Q: Which surface of the target does this binder cover?

A: It covers a hydrophobic patch between a sheet and a helix, an exposed strand edge and the charged rim around them. The target is a Roseobacteraceae protein containing a transcriptional coactivator p15 (PC4) C-terminal domain. Every structure and binding outcome here is computed, not measured.

Q: Here is the target: MIDLTKNRREVIRVRQREFNGQRIVDVRLFFPGADGEMCPSRKGLSVPLDRATDLADAIRAVTAQENVDDD

And here is the starting 92-residue minibinder: MSKKKRREKRDERLLRKFLRVLAKFPGTKFEFEFPDENGEERVAEVVFSEDSGKSESAEKLIDEFLSRIKGNIREALKDLQEMLEVLVEAVQ

The predicted pose of the binder on its target:
Amino acid sequence: MIDLTKNRREVIRVRQREFNGQRIVDVRLFFPGADGEMCPSRKGLSVPLDRATDLADAIRAVTAQENVDDD
Amino acid sequence: MSKKKRREKRDERLLRKFLRVLAKFPGTKFEFEFPDENGEERVAEVVFSEDSGKSESAEKLIDEFLSRIKGNIREALKDLQEMLEVLVEAVQ
């Protein structure tokens, strides 16, 4: 579980979860609830666990390409 | 064309580019929450499957998602970029 602070009240949290027998990596915005506990929002990205590294590699490649081809 | 309109077209182009990357990885889902014209919170999602890996299927799903979030392209791009940045950091 990895948290990245977005602002004073919100974090983006990375969790491994199991959904319908399939393991996923869930990246999601969390906000404080009424009691101060962090609650998941409806803003998020889910990717199958066994594809997460390849997806990250593809994003790195696209980001590098975009910086070069910006004109 | 105005500077604002050129920026919106660039934002949409970049959002489509990232969504096309997601389409190559079946089982991937992106969820975006936004206020509609009445101020009510709505959620749009795009879910890619084994069938959506085909270019024509991916483009149709992306078009439907973009149509549903109309007017919120910049916010969706920002959310997706942030989520992807966190994912990249988490898996290195």

How do they fit together?

A: The binder's first and third helices cover the patch, while its first strand pairs with target Gly44 and Ser46. Each variant mutates the template, meaning the best binder so far.

Q: What happens with phenylalanine 25 to methionine and glutamate 50 to isoleucine?

A: Both sit in loops. Phe25 rests on target Arg51, Asp54, Leu55 and Ala58, and Glu50 forms a salt bridge with Arg51. Predicted binding is about the same, so the template stays. Met25 keeps Asp54 and Leu55, while Ile50 has no lasting contact, suggesting that neither ring nor bridge is essential.

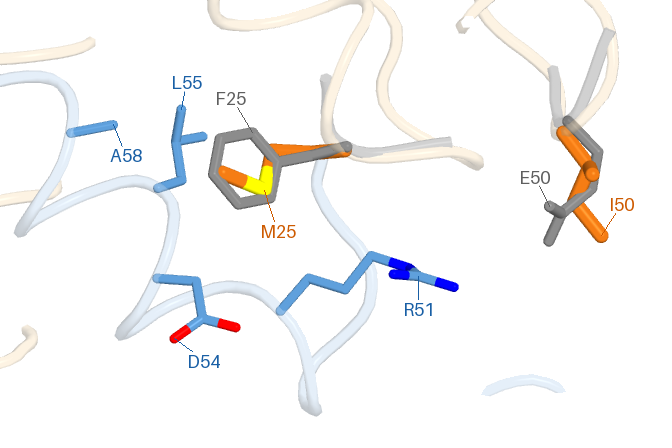
Phenylalanine 25 to methionine and glutamate 50 to isoleucine, with old side chains gray, new ones orange, and target Arg51, Asp54, Leu55 and Ala58 blue. Each close-up shows one of several predicted models, with close polar atoms joined by dashes; the text counts only contacts that most of the models share.

Q: And valine 86 to alanine with valine 88 to methionine?

A: In the third helix, Val86 touches target Leu4, Ile12 and Val27, and Val88 touches Ala56, Ile59 and Arg60. Predicted binding is stronger, and this becomes the template. Ala86 gives up Val27, while Met88 keeps its partners and adds a backbone hydrogen bond with Arg60. Binder Glu89 now reaches target Leu4, so the helix may settle more favorably.

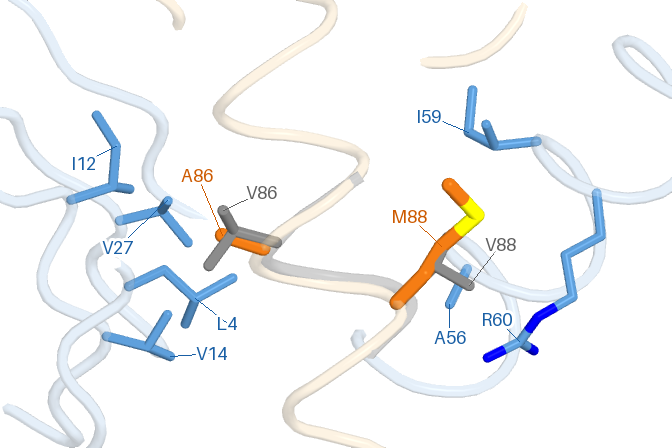
Valine 86 to alanine and valine 88 to methionine, near target Leu4, Ile12, Ile59 and Arg60.

Q: What about threonine 28 to tyrosine with glutamate 82 to aspartate?

A: Thr28, in the first strand, grazes target Leu45 through Pro48 and Leu55. Glu82, in the third helix, pairs with target Lys6. Predicted binding is far weaker. Tyr28 presses on target Val47, while Asp82 keeps the bridge and touches Ile12. The ring may crowd the paired strands, though its effect is not isolated.

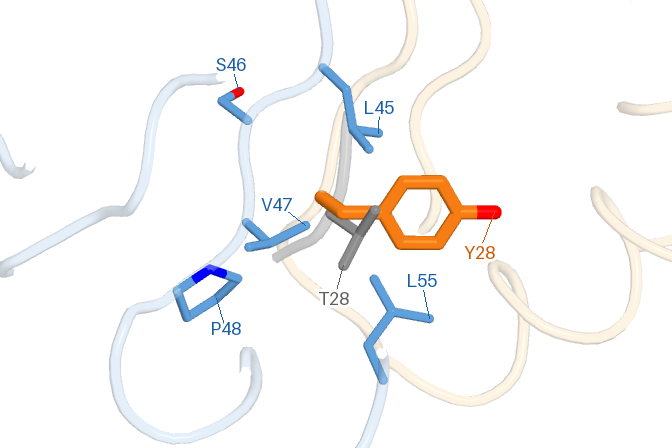
Threonine 28 to tyrosine, beside target Leu45 through Pro48.

Q: How do valine 43 to threonine and alanine 90 to valine fare?

A: Val43, in the second strand, touches target Arg42, and Ala90, in the third helix, touches Val14. The pair is predicted to be tolerated, without benefit. Both contacts persist and Val90 adds target Ile2, perhaps offset by packing lost at binder Ala86 and Val91.

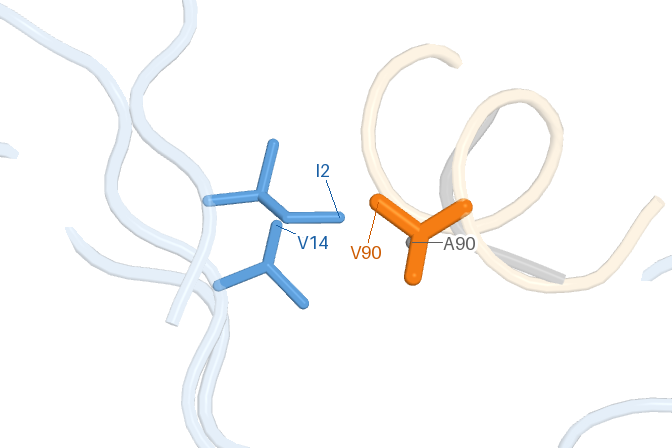
Alanine 90 to valine, with target Ile2 and Val14.

Q: And glycine 27 to methionine with lysine 78 to glutamine?

A: Gly27, in the first strand, skims target Ser46 and Pro48, while Lys78, in the third helix, has no regular partner. Predicted binding hardly changes. Met27 lies against Pro48 and Gln78 stays free. The added contact may be too peripheral to matter.

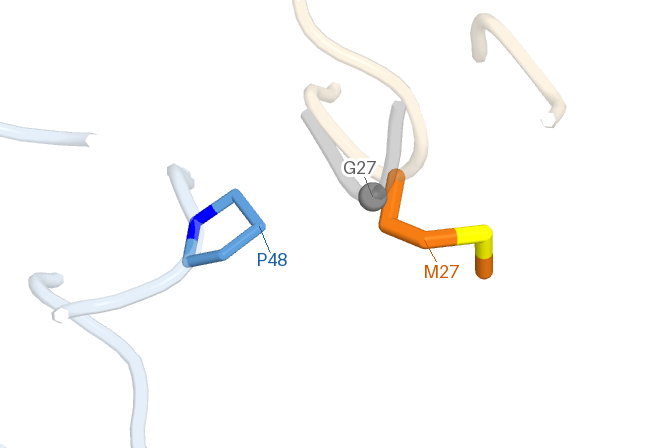
Glycine 27 to methionine, beside target Pro48.

Q: What follows from leucine 22 to arginine and glutamate 31 to aspartate?

A: Leu22, in the first helix, covers target Leu45 and Leu55. Glu31, in the first strand, bridges to target Arg28 and Arg42. These mutations are predicted to weaken binding. Arg22 holds no target contact, and Asp31 keeps Arg28 but loses Arg42. Charge at a hydrophobic site and a shorter acid could both contribute.

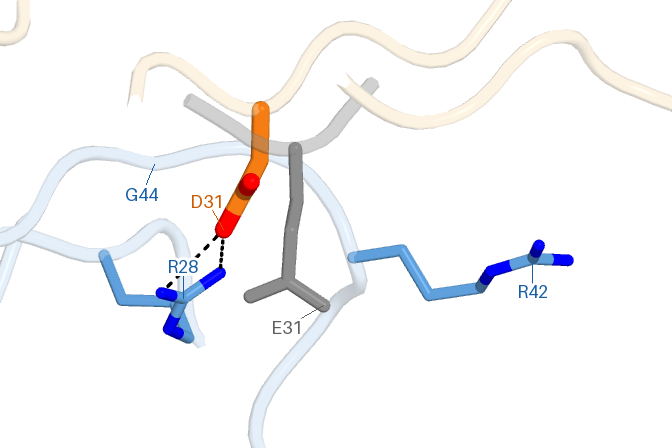
Glutamate 31 to aspartate, with target Arg28, Arg42 and Gly44.

Q: What about leucine 80 to phenylalanine with alanine 86 to leucine?

A: In the third helix, Leu80 brushes target Leu45, and Ala86 touches Leu4 and Ile12. The variant is predicted to be damaging. Phe80 gains nothing, while Leu86 adds target Ile2 and Val14, and binder Glu89 loses Leu4. Extra bulk may unseat the helix despite the new contacts.

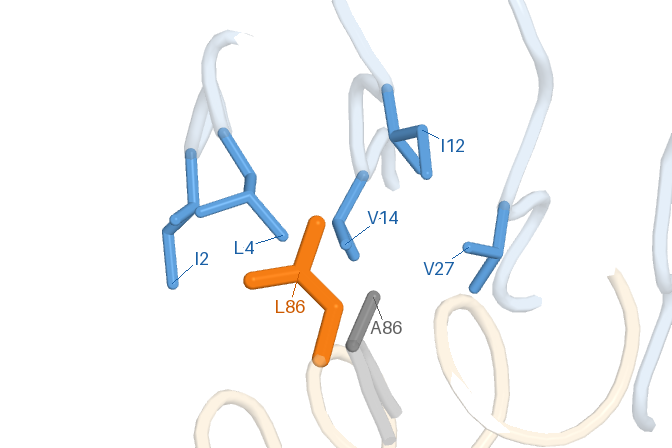
Alanine 86 to leucine, among target Ile2, Leu4, Ile12 and Val14.

Q: And proline 26 to arginine with leucine 80 to arginine?

A: Loop residue Pro26 lightly touches target Pro48 and Arg51, as Leu80 does Leu45. Predicted binding is weaker. Arg26 only grazes Pro48, while Arg80 reaches target Thr63 and bridges to Glu66. Binder Lys17 loses its own Glu66 bridge, and binder Leu84 and Met88 lose some packing, so the new bridge probably costs more than it returns.

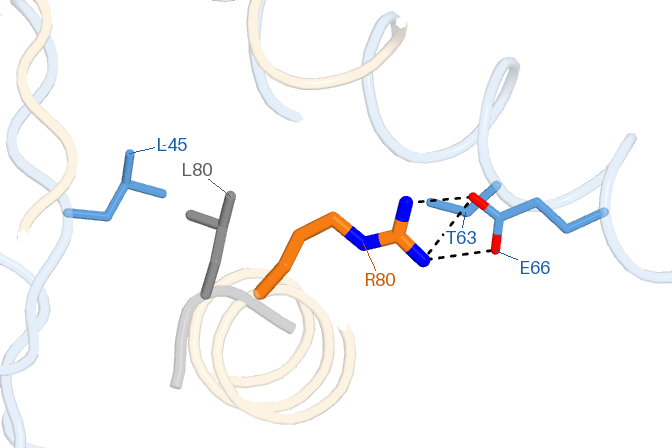
Leucine 80 to arginine, with target Leu45, Thr63 and Glu66.

Q: How about aspartate 79 to valine with glutamate 82 to aspartate?

A: These third-helix acids pair with target Lys43 and Lys6, respectively. Predicted binding stays level. Val79 packs against Lys43, Asp82 keeps its bridge, and binder Phe32 gains a backbone hydrogen bond with target Arg42, possibly compensating for the lost charge pair.

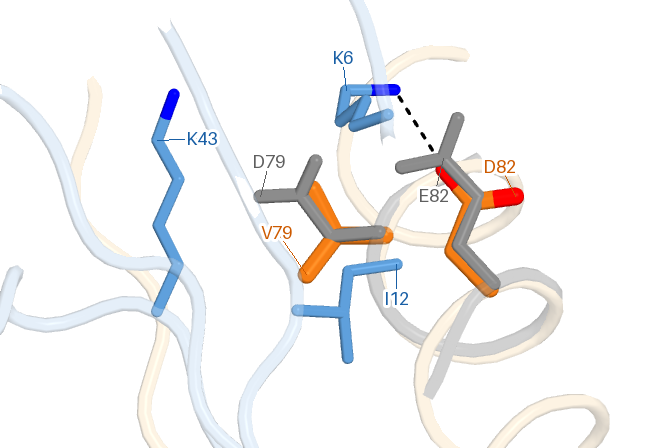
Aspartate 79 to valine and glutamate 82 to aspartate, near target Lys6, Ile12 and Lys43.

Q: What happens with phenylalanine 18 to arginine and aspartate 79 to threonine?

A: Phe18, in the first helix, lies on target Ile59 and Val62, and Asp79 bridges to Lys43. The variant is predicted to be advantageous and becomes the template. Arg18 bridges to target Glu66, Thr79 rests on Lys43, and binder Phe32 touches Lys43 and bonds to Arg42's backbone. Val79 brings similar changes without benefit, which points toward Arg18 without isolating it.

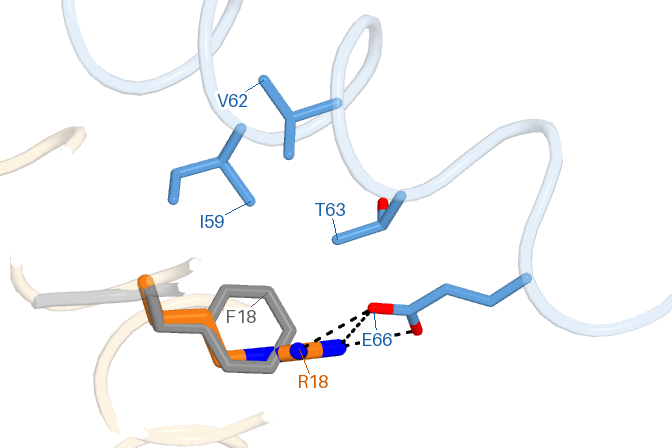
Phenylalanine 18 to arginine, with target Ile59, Val62 and Glu66.

Q: And leucine 22 to methionine with glutamate 33 to arginine?

A: Leu22 touches target Leu45 and Leu55, and Glu33, in the first strand, lies along Arg42 and Lys43. Predicted binding is similar. Met22 keeps Leu45, plausibly enough hydrophobic cover. Arg33 keeps both neighbors, suggesting that its charge matters little.

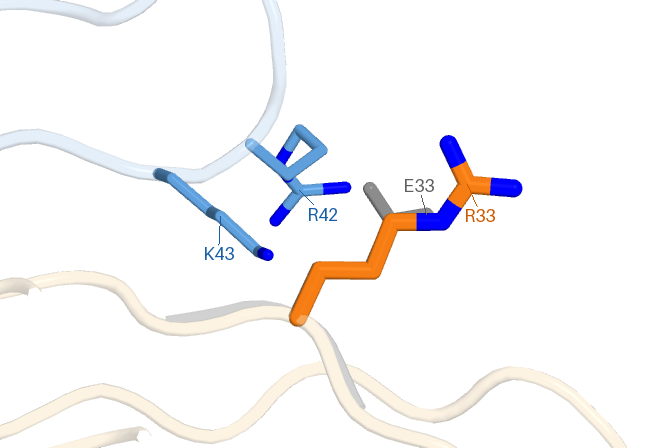
Glutamate 33 to arginine, beside target Arg42 and Lys43.

Q: What about valine 21 to glutamate with glycine 27 to phenylalanine?

A: Val21, in the first helix, meets target Ala58, Ile59 and Val62, while Gly27 skims Ser46 and Pro48. The pair is predicted to be neutral. Glu21 retains Ile59 and Val62, probably through its carbon stem, and Phe27 makes only glancing contacts.

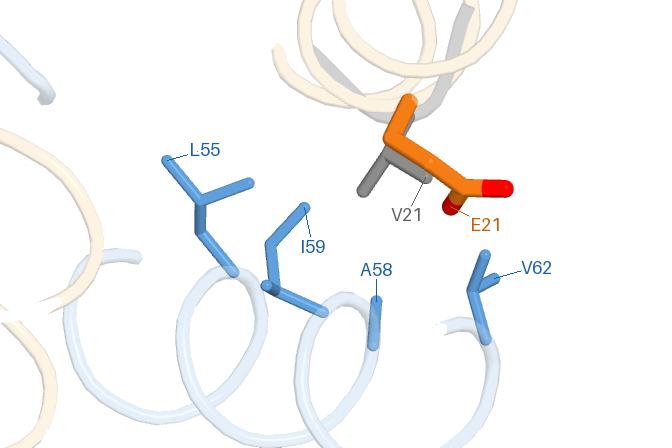
Valine 21 to glutamate, with target Ala58, Ile59 and Val62.

Q: How do phenylalanine 25 to leucine and methionine 83 to leucine fare?

A: Phe25 covers the target helix, and Met83, in the third helix, spans target Ile12, Val27, Arg28, Leu29, Gly44 and Leu45. Predicted binding holds steady. Leu25 loses target Ala58, and Leu83 loses Ile12 and Leu29. Both apparently preserve enough of the central packing.

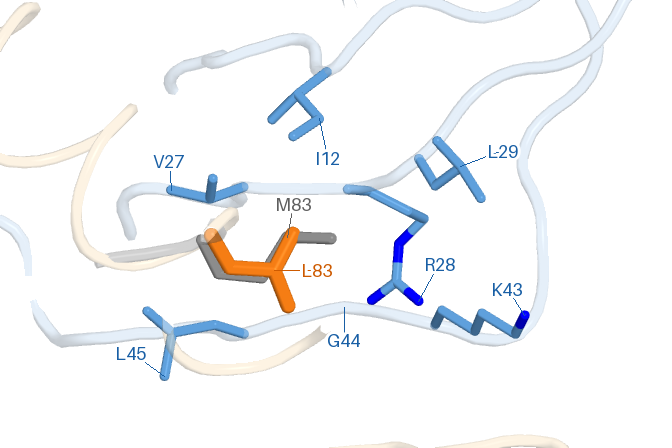
Methionine 83 to leucine, among target Ile12, Val27, Leu29 and Leu45.

Q: And lysine 3 to arginine with phenylalanine 25 to leucine?

A: Lys3, in the first helix, has no stable target contact, while Phe25 touches target Arg51, Asp54, Leu55 and Ala58. Predicted binding is essentially unchanged. Arg3 stays free and Leu25 keeps all but Ala58, again suggesting that the ring is dispensable.

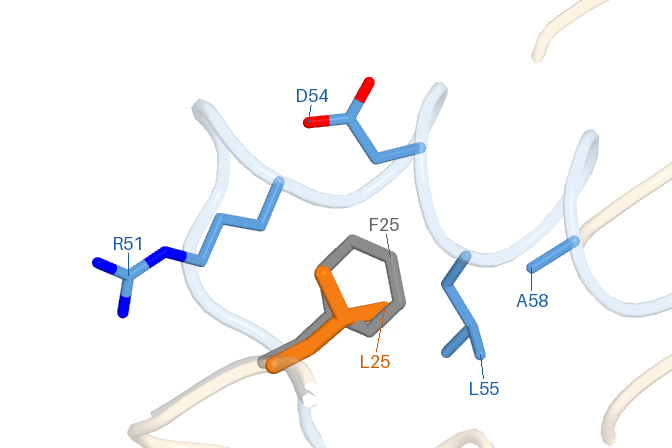
Phenylalanine 25 to leucine, with target Arg51, Asp54, Leu55 and Ala58.

Q: What follows from arginine 18 to proline and glutamate 82 to glutamine?

A: Arg18 pairs with target Glu66, and Glu82 with target Lys6. The mutations are predicted to weaken binding. Both bridges vanish, as does binder Phe32's backbone bond. Pro18 only brushes target Ile59, and Gln82 retains packing on Ile12. The lost charge pairs probably matter, and proline may also distort the helix.

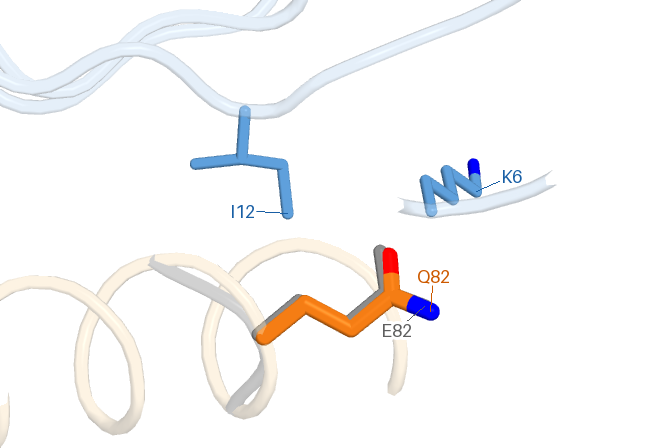
Glutamate 82 to glutamine, beside target Lys6 and Ile12.

Q: What about phenylalanine 25 to tryptophan with glutamate 31 to lysine?

A: Phe25 sits on the target helix, and Glu31 bridges to target Arg28 and Arg42. Predicted binding is weaker. Trp25 keeps the same partners as Leu25. Lys31 keeps the backbone bond with target Gly44 but loses both bridges, and binder Phe32 loses its contacts. Repulsion from the arginines is a likely cause, though tryptophan's bulk may contribute.

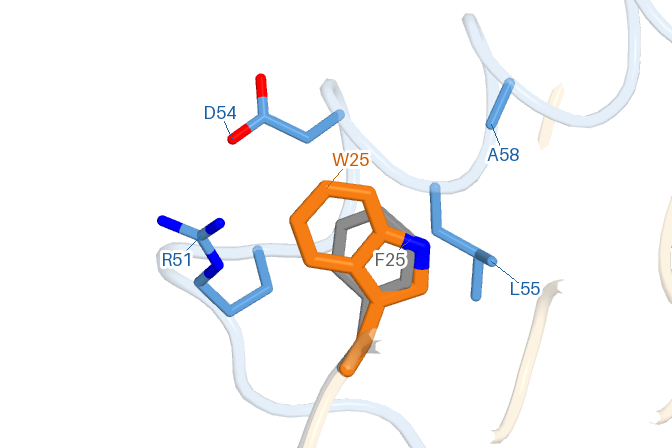
Phenylalanine 25 to tryptophan, with target Arg51, Asp54, Leu55 and Ala58.

Q: And lysine 29 to serine with methionine 88 to leucine?

A: Lys29, in the first strand, bonds backbone to backbone with target Ser46, and Met88 contacts Ala56, Ile59 and Arg60. The pair is predicted to be tolerated, leaving the template unchanged. Ser29 keeps the bond, which needs no particular side chain. Leu88 loses Ile59 and the hydrogen bond with Arg60, but its remaining packing seems sufficient.

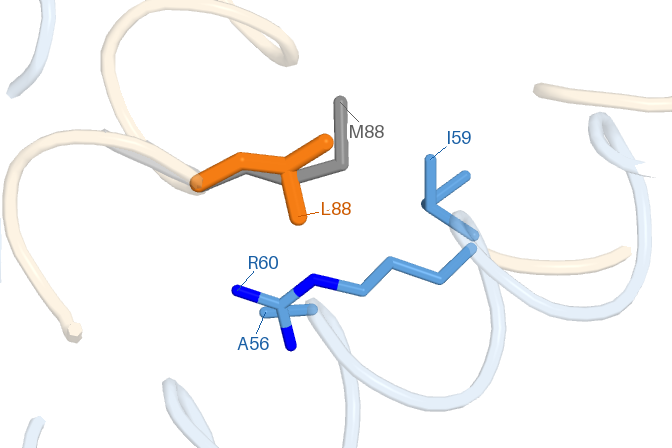
Methionine 88 to leucine, near target Ala56, Ile59 and Arg60.

Q: Which design comes out best overall?

A: It carries phenylalanine 18 to arginine, aspartate 79 to threonine, valine 86 to alanine and valine 88 to methionine, and its predicted binding is far stronger than the starting design's. Its sequence is: MSKKKRREKRDERLLRKRLRVLAKFPGTKFEFEFPDENGEERVAEVVFSEDSGKSESAEKLIDEFLSRIKGNIREALKTLQEMLEALMEAVQ

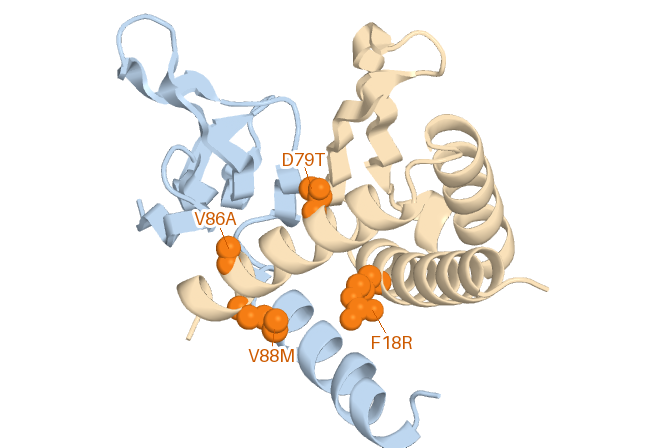
The final complex, with the target pale blue, the binder pale orange and the mutated side chains as orange spheres.

Q: What does this target want from a binder?

A: The predictions favor a hydrophobic center at binder positions 22, 25, 83 and 88, with some freedom among medium-sized side chains. Binder Leu84, Leu87 and Val91 also pack there, though no variant tests them. Alanine suits position 86, and backbone bonds at 29, 31 and 32 hold the target's strand edge.

Around the rim, they favor arginine at 18 for target Glu66, glutamate at 31 for target Arg28 and Arg42, and an acid at 82 for target Lys6. A neutral side chain serves at 79.

They disfavor proline at 18, arginine at 22 or 26, tryptophan at 25, aspartate or lysine at 31, larger residues at 80 and 86, glutamine at 82, and especially tyrosine at 28. Because the mutations come in pairs, each of these individual preferences remains an inference.